# Substitutions in a minibinder against a Nocardia DUF4440 protein

The target, a DUF4440 domain-containing protein from Nocardia, or possibly one domain of it: MNALNDFQARADRDEIEIRGQIDKLVEALGAKDLEAIRQVYTTDVVSFDIEPPLQHAGIAAKLENWARVFRFFETVTYEIRDLTFTVGGDVAFGHAFARLRGTLPSGVTPHGMWVRVTYGMRKIDGAWLIAHDQVSVPLDILSGKGMVELEP

The starting design, a 92-residue minibinder: MYRFLDEEEFSKVSEIADEILKEIEEEAEGKDIEEVAELMVESLREAGEEYGFDEEEVEEAIDDIKVIAEKSNDFDFLLDRFLYLLLYLLRR

Predicted starting complex, target first:
Amino acid sequence: MNALNDFQARADRDEIEIRGQIDKLVEALGAKDLEAIRQVYTTDVVSFDIEPPLQHAGIAAKLENWARVFRFFETVTYEIRDLTFTVGGDVAFGHAFARLRGTLPSGVTPHGMWVRVTYGMRKIDGAWLIAHDQVSVPLDILSGKGMVELEP
Amino acid sequence: MYRFLDEEEFSKVSEIADEILKEIEEEAEGKDIEEVAELMVESLREAGEEYGFDEEEVEEAIDDIKVIAEKSNDFDFLLDRFLYLLLYLLRR
């Protein structure tokens, strides 16, 4: 029987849906739409940002963090490269490189840094949601400095 | 050591950083990366006096700027690093 083919066909459809959720996140960030951002995350998301604190636990903390970014920039773009997912049942994980850019009120547009992104996805009530994400740059252990100049 | 800013503090820090960064970008027109780094060095010292930055931390930031300018011609990276250093100092 074709159980393996059915499993792969489901995984392929799931990956399309997961990529669609990431596209929605990118669009929501560019629109500064906190409600749309909220809808792509689980309520109990755990997020590891590049800056302190050690974690953001729960969607309220995650949205407060994005709200601060939106107050800093007049406009925002979020670029993702090399997005890859592995799907197994109702769980998936993925990774990418991402860069946040924005225009400051003065008109200055910082270049932005490329970060590594890891996503943990869960399918809950038929919807694929981000249950965990993390962003990072490599740390130069000898100097203690983050390597913010690297590009994919 | 890290200090969480409330909304008003965050807004003020953001405005100060934006104003300083704009000033650097305008004065940098037509200058090479070492000349821009010297503008940034001067700006960090002036901001340190105005906003009360720790002197040792200001000198560390200045050293970082100088090292980048010696080893790179990447103006975008230099400007971004300056912004990050400035935000770090203003949040203290």

The target site combined a helical patch (Arg68, Arg71 and Phe72) with loops around Glu51 and Pro52, from Leu104 to Met113, and from Lys145 to Glu151. The binder met it mainly with its N-terminal loop and its first and fourth helices.

All structures and outcomes here were computed, and none was measured. Each variant was compared with the parent sequence, the best design up to that point. Substituted residues always belong to the binder.

## 1. Alanine in place of Leu21

This first-helix substitution was computed to be highly unfavorable. Leu21 had rested against target Val108, and the variant could not be placed reliably on the target. Shortening the side chain may have weakened a hydrophobic contact or the packing of the helix itself.

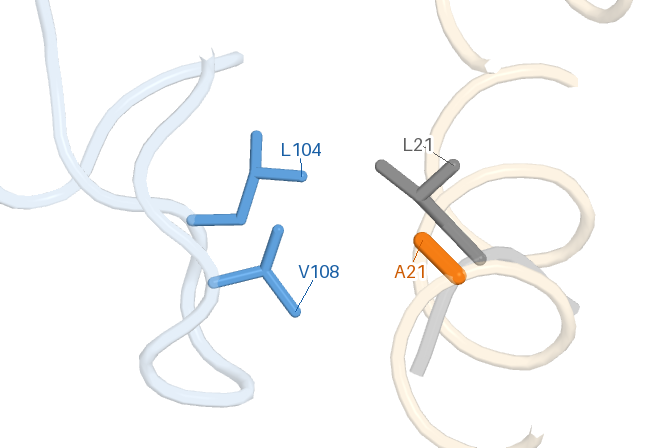
Alanine in place of Leu21 near target Leu104 and Val108, with the old side chain gray, the new one orange and target residues blue. The close-ups each come from a single predicted structure, whose polar contacts are dashed; the text counts only contacts that most of the models share.

## 2. Arginine in place of Tyr2, phenylalanine in place of Asp6, leucine in place of Glu7

Predicted binding was much weaker. Tyr2 had lain against target Pro52, Asp6 had grazed Arg68, and Glu7 had contacted Arg71. The variant's position was uncertain. Removing acids beside the target's arginines could have been costly, as could losing the ring against proline.

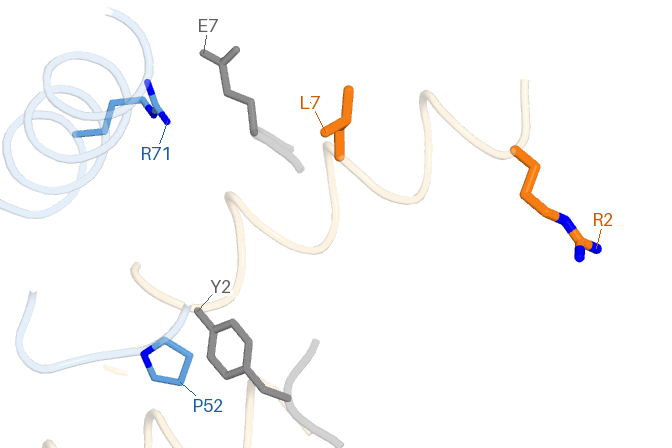
Leucine in place of Glu7 and arginine in place of Tyr2, laid onto the parent's pose beside target Pro52 and Arg71.

## 3. Serine in place of Met1

The calculation favored this variant, and it became the parent sequence. Neither residue at the N-terminal tip made lasting contact with the target, so the contacts did not explain the gain.

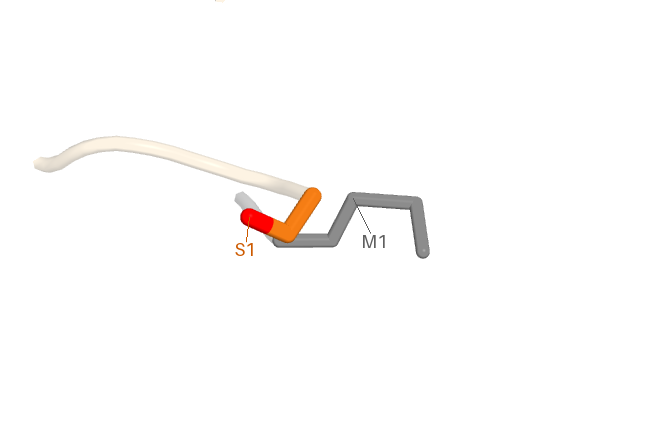
Serine in place of Met1, with no target residue close enough to be drawn.

## 4. Valine in place of Phe10

Valine underperformed badly in silico. Phe10, in the first helix, had leaned on target Arg68, whereas valine touched Arg68, Arg71 and Phe72. Other contacts appeared nearby, but Leu5 lost its backbone hydrogen bond to Arg68, Lys22 left Val108, and Leu83 left Phe72. The smaller, branched side chain may have reseated the helix at the expense of the wider interface.

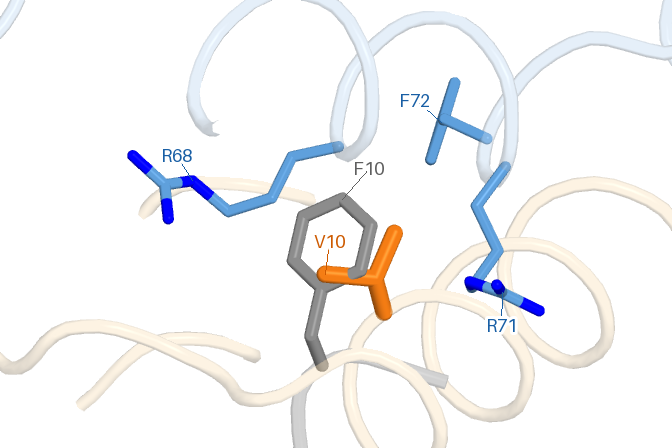
Valine in place of Phe10, with target Arg68, Arg71 and Phe72.

## 5. Phenylalanine in place of Leu5, serine in place of Phe77

The pair was predicted to destabilize the complex. The N-terminal loop lost the backbone hydrogen bond from Leu5 to target Arg68, and in the fourth helix serine gave up Phe77's contact with Glu149. Leu83 also slipped off Phe72. Binder Arg81 traded a like-charge approach to target Lys145 for a salt bridge with Glu149, which apparently did not compensate.

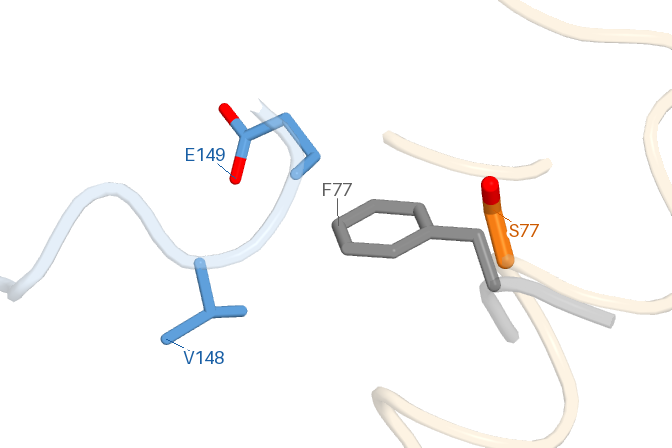
Serine in place of Phe77, with target Val148 and Glu149.

## 6. Valine in place of Phe4, tyrosine in place of Phe10

The calculation strongly disfavored this variant and found no dependable placement for it. Phe4 had only brushed target Pro53, while Phe10 had sat against Arg68. The added hydroxyl may have fitted poorly there, although the valine could also have contributed.

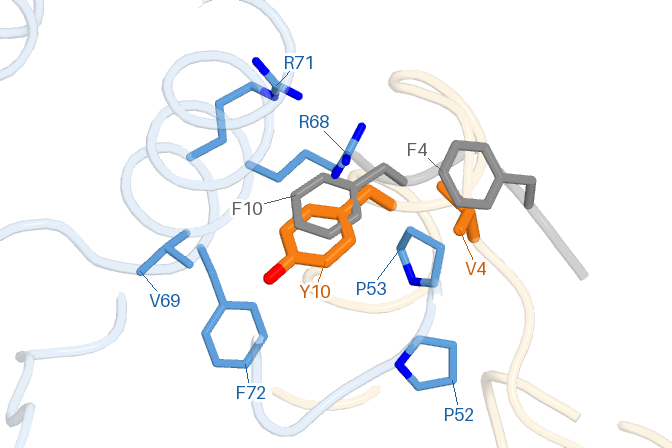
Tyrosine in place of Phe10 and valine in place of Phe4, with target residues including Pro53, Arg68 and Phe72.

## 7. Glutamine in place of Asp80

Predicted binding fell sharply. From the fourth helix, Asp80 had nestled against target Pro110 and His111 and hydrogen-bonded to the backbone of His111 and Gly112. The glutamine variant had no well-defined binding mode. A short carboxylate suits the backbone NH groups of a loop, and a longer, neutral amide probably matched them less well.

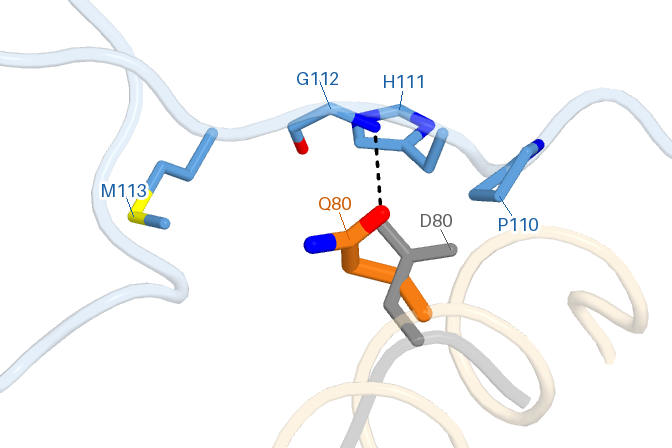
Glutamine in place of Asp80, with target Pro110, His111, Gly112 and Met113.

## 8. Tyrosine in place of Phe4, valine in place of Leu83

Together these were computed to be very unfavorable, leaving the arrangement of the complex unresolved. Phe4 had been marginal at target Pro53, but Leu83, in the fourth helix, had spanned Phe72 and Pro110. Valine may have been too short to bridge them, though its effect was not isolated.

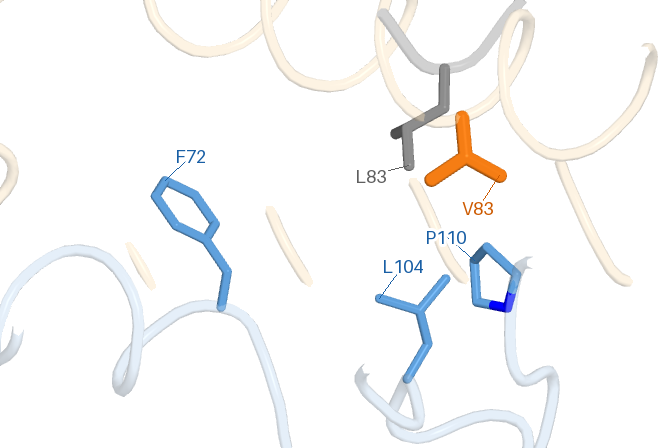
Valine in place of Leu83, with target Phe72, Leu104 and Pro110.

## 9. Tryptophan in place of Phe10, leucine in place of Asp76

This variant fell far below the parent in silico and could not be docked with confidence. Phe10 had contacted target Arg68, and Asp76, in the fourth helix, had contacted His111. Crowding by the larger ring or loss of the acid beside histidine might each have been responsible.

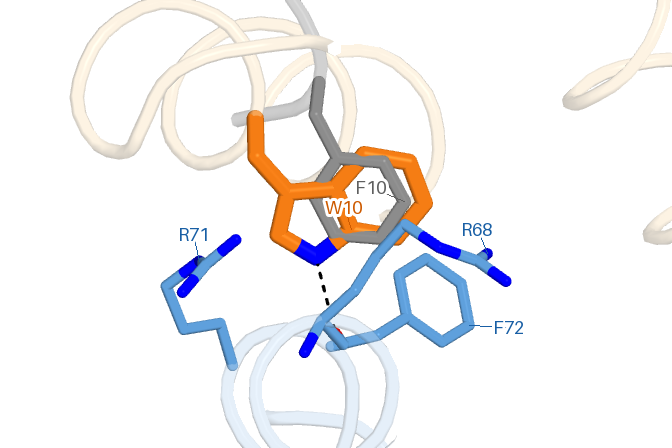
Tryptophan in place of Phe10, with target Arg68, Arg71 and Phe72.

## 10. Methionine in place of Arg3, glutamine in place of Phe4, lysine in place of Phe77

These substitutions were predicted to stabilize the complex, and all were carried forward. Position 3 still had no steady partner, and Gln4 skimmed target Pro53 as phenylalanine had. Lys77 kept the contact with Glu149, while binder Arg81 exchanged its proximity to Lys145 for a salt bridge with Glu149. Binder Asp64 also settled against Lys145.

Positive charge plausibly suited this acidic spot. The same Arg81 bridge had appeared in variant 5, however, so it did not guarantee a gain, and no single substitution could be credited.

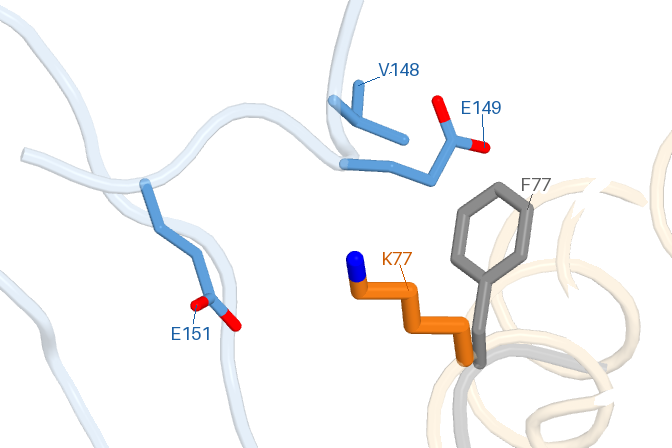
Lysine in place of Phe77, with target Val148, Glu149 and Glu151.

## 11. Methionine in place of Tyr84

Predicted binding was weaker with methionine. Tyr84, in the fourth helix, had touched target Met113 and Val148 and hydrogen-bonded to the Met113 backbone. Methionine retained only Val148, suggesting that a flexible hydrophobic chain could not replace the ring and its hydroxyl.

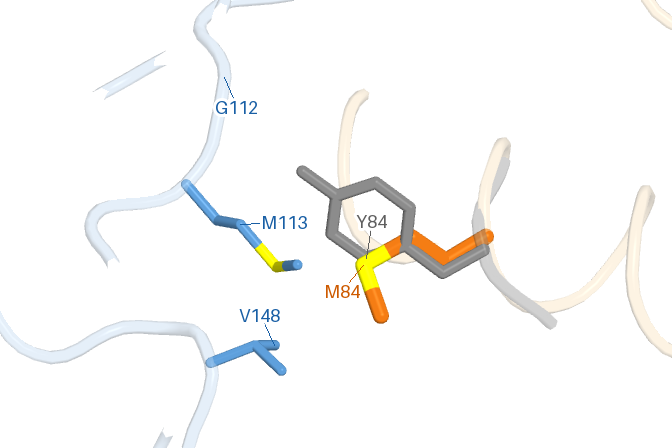
Methionine in place of Tyr84, with target Gly112, Met113 and Val148.

## 12. Aspartate in place of Glu7, alanine in place of Leu21, lysine in place of Ile68

The combination was disfavored by the calculation. Asp7 extended Glu7's pairing with target Arg71 to include Arg68, and binder Lys68, in the third helix, turned a simple contact with Glu149 into a salt bridge. Ala21 still reached Val108. Elsewhere, Lys77 met His111, while Asp76 left it and Asp64 lost its packing against Lys145.

Given variant 1, alanine was a plausible liability despite the new salt bridges, although here the complex held together and the penalty was smaller.

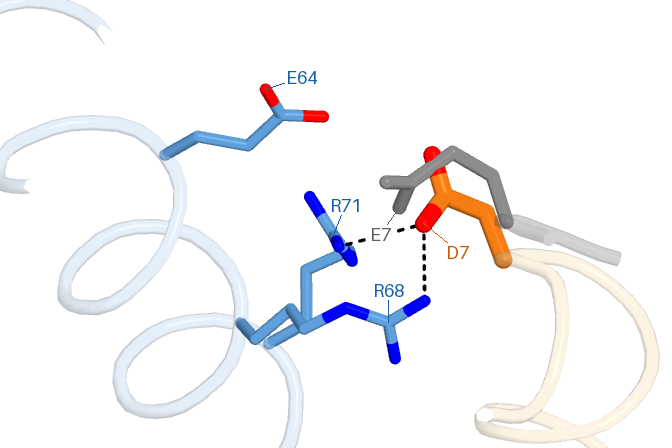
Aspartate in place of Glu7, with target Glu64, Arg68 and Arg71.

## 13. Alanine in place of Ser14, methionine in place of Tyr84

This pair was computed to be strongly unfavorable. Ala14, in the first helix, touched target Phe72 as serine had. Met84 again kept Val148 and lost Met113, and Asp64 no longer rested against Lys145. The drop was larger than with methionine alone, implying a further cost from alanine that its own contacts did not reveal.

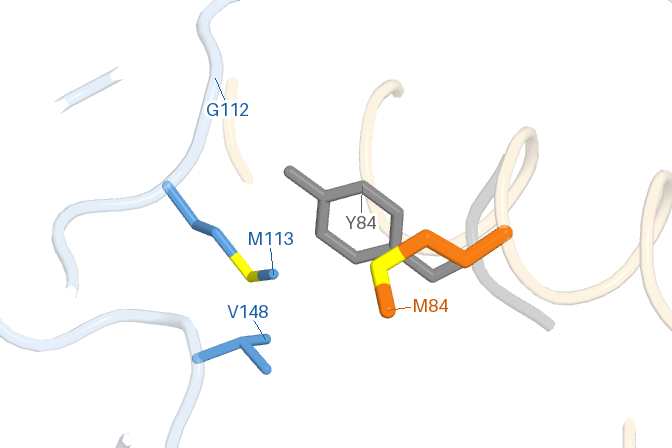
Methionine in place of Tyr84, with target Gly112, Met113 and Val148.

## 14. Isoleucine in place of Leu79

Isoleucine underperformed in silico. Leu79, in the fourth helix, had only just reached target Val108, and its replacement had no persistent target contact. So small a change at the interface suggested that branching near the backbone might also have disturbed the binder's own packing.

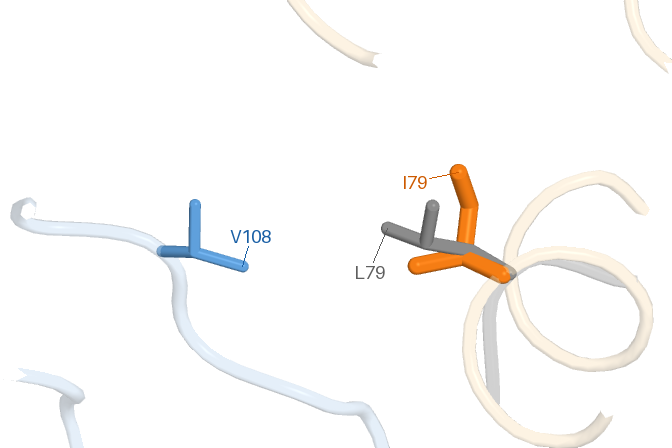
Isoleucine in place of Leu79, with target Val108.

## 15. Valine in place of Asp18, isoleucine in place of Glu25, asparagine in place of Arg91

The set was predicted to destabilize the complex severely, and no reliable pose emerged. In the first helix, Asp18 had touched target Leu104 and hydrogen-bonded to the side chain and backbone of Ser106, while Glu25 had lain along Val108. Arg91, at the end of the fourth helix, had paired with Glu51. Valine could not supply those hydrogen bonds, nor asparagine that charge, but the costs could not be separated.

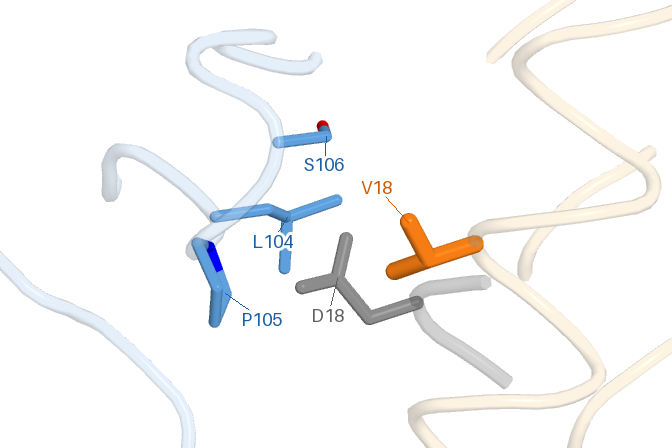
Valine in place of Asp18, with target Leu104, Pro105 and Ser106.

## 16. Proline in place of Glu7, glutamate in place of Asp76, phenylalanine in place of Arg91

Predicted binding was far weaker, and the variant's placement was doubtful. The substitutions removed the charges that had paired Glu7 with target Arg71 and Arg91 with Glu51, and lengthened the acid beside His111. The lost salt bridges offered a likely explanation, though proline could also have altered the start of the first helix.

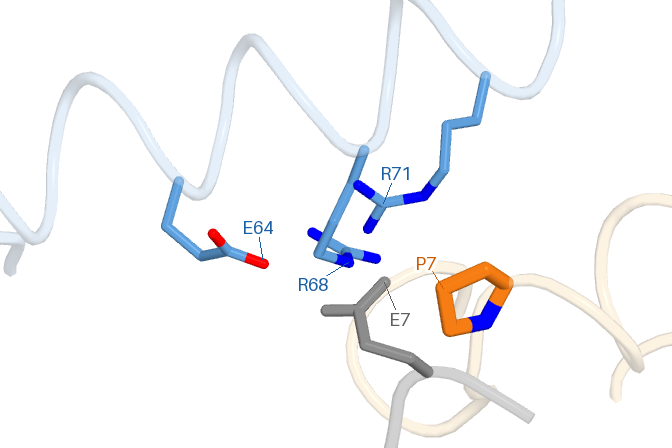
Proline in place of Glu7, with target Glu64, Arg68 and Arg71.

## 17. Aspartate in place of Glu7, aspartate in place of Ser11

This variant outperformed the parent in silico and replaced it. Glu7 had formed a salt bridge with target Arg71, while Asp7 paired with both Arg68 and Arg71. One helical turn along, Ser11 had lacked a steady partner, but Asp11 lay against Arg71 and formed a salt bridge to it. The clustered acids probably complemented the arginines better, although neither substitution was tested alone.

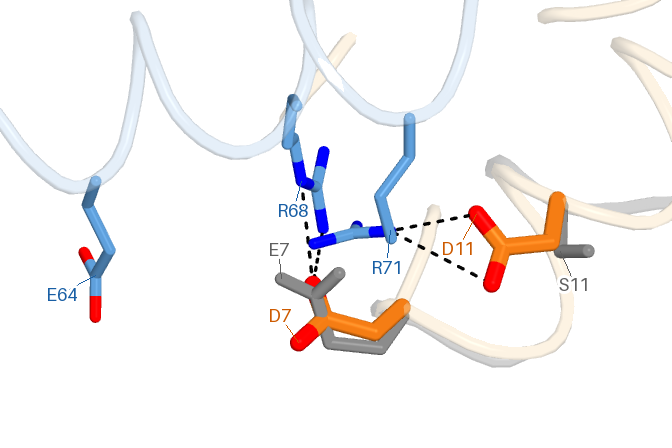
Aspartate in place of both Glu7 and Ser11, with target Glu64, Arg68 and Arg71.

## 18. Alanine in place of Asp76, glutamine in place of Asp80, isoleucine in place of Leu83

The calculation disfavored these fourth-helix substitutions by a wide margin. Ala76 stayed against target His111 and gained a backbone-to-backbone hydrogen bond with it. Gln80 kept the hydrogen bond to Gly112 but lost that to His111, and Ile83 kept Pro110 but lost Phe72.

Lys77 gained a salt bridge with Glu151, whereas Asp18 lost its contact with Leu104 and its hydrogen bond to the Ser106 side chain. Variant 7 made glutamine a likely contributor, though the complex remained defined here.

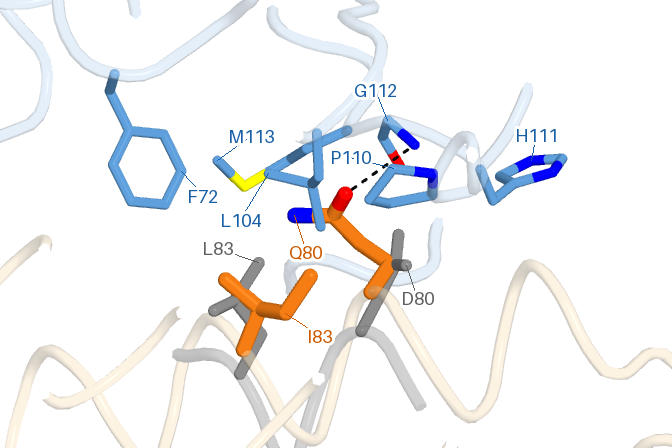
Glutamine in place of Asp80 and isoleucine in place of Leu83, with target residues including Phe72, Pro110, His111 and Gly112.

## The resulting design

The best design overall was variant 17: SYMQLDDEEFDKVSEIADEILKEIEEEAEGKDIEEVAELMVESLREAGEEYGFDEEEVEEAIDDIKVIAEKSNDFDKLLDRFLYLLLYLLRR

It carried Ser1, Met3, Gln4, Asp7, Asp11 and Lys77. Its predicted binding was far stronger than that of the starting design, and its interface was modelled with confidence.

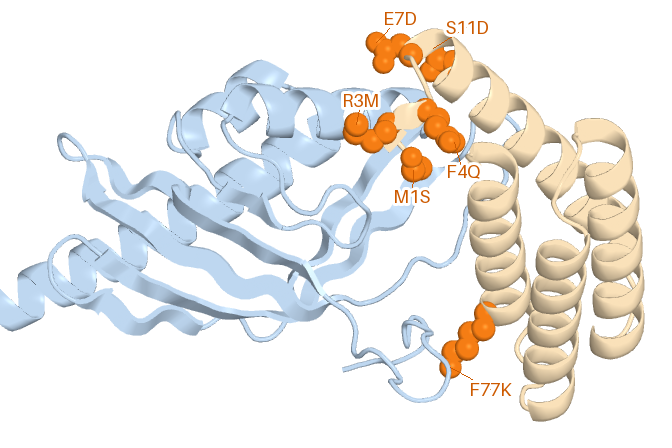
The final complex, with the target pale blue, the binder pale orange and side chains that differ from the start as orange spheres.

## What the predictions favored at this site

The predictions favored matching charges around the site. Binder Asp7 and Asp11 faced target Arg68 and Arg71, Lys77 and Arg81 faced Glu149, Asp64 paired with Lys145, and Arg91 paired with Glu51. The target's loops were best served by side chains able to hydrogen-bond to their backbone: Asp80 at His111 and Gly112, Asp18 at Ser106, and Tyr84 at Met113. Hydrophobic contact came from Phe10 against Arg68 and Phe72, Leu21 against Val108, Leu83 across Phe72 and Pro110, and Leu87 against Phe72.

Single substitutions argued most directly for keeping Phe10, Leu21, Leu79, Asp80 and Tyr84. The evidence for Ser14, Asp18, Asp76, Leu83 and Arg91 came only from combined changes, and Asp64, Arg81 and Leu87 were never varied.

The calculations argued against shrinking the hydrophobic anchors, exchanging them for β-branched residues, or removing the polar groups that held the loops. New contacts or salt bridges did not reliably offset such losses. The favored variants left those anchors intact and changed the N-terminal loop or placed complementary charges at the edges of the site.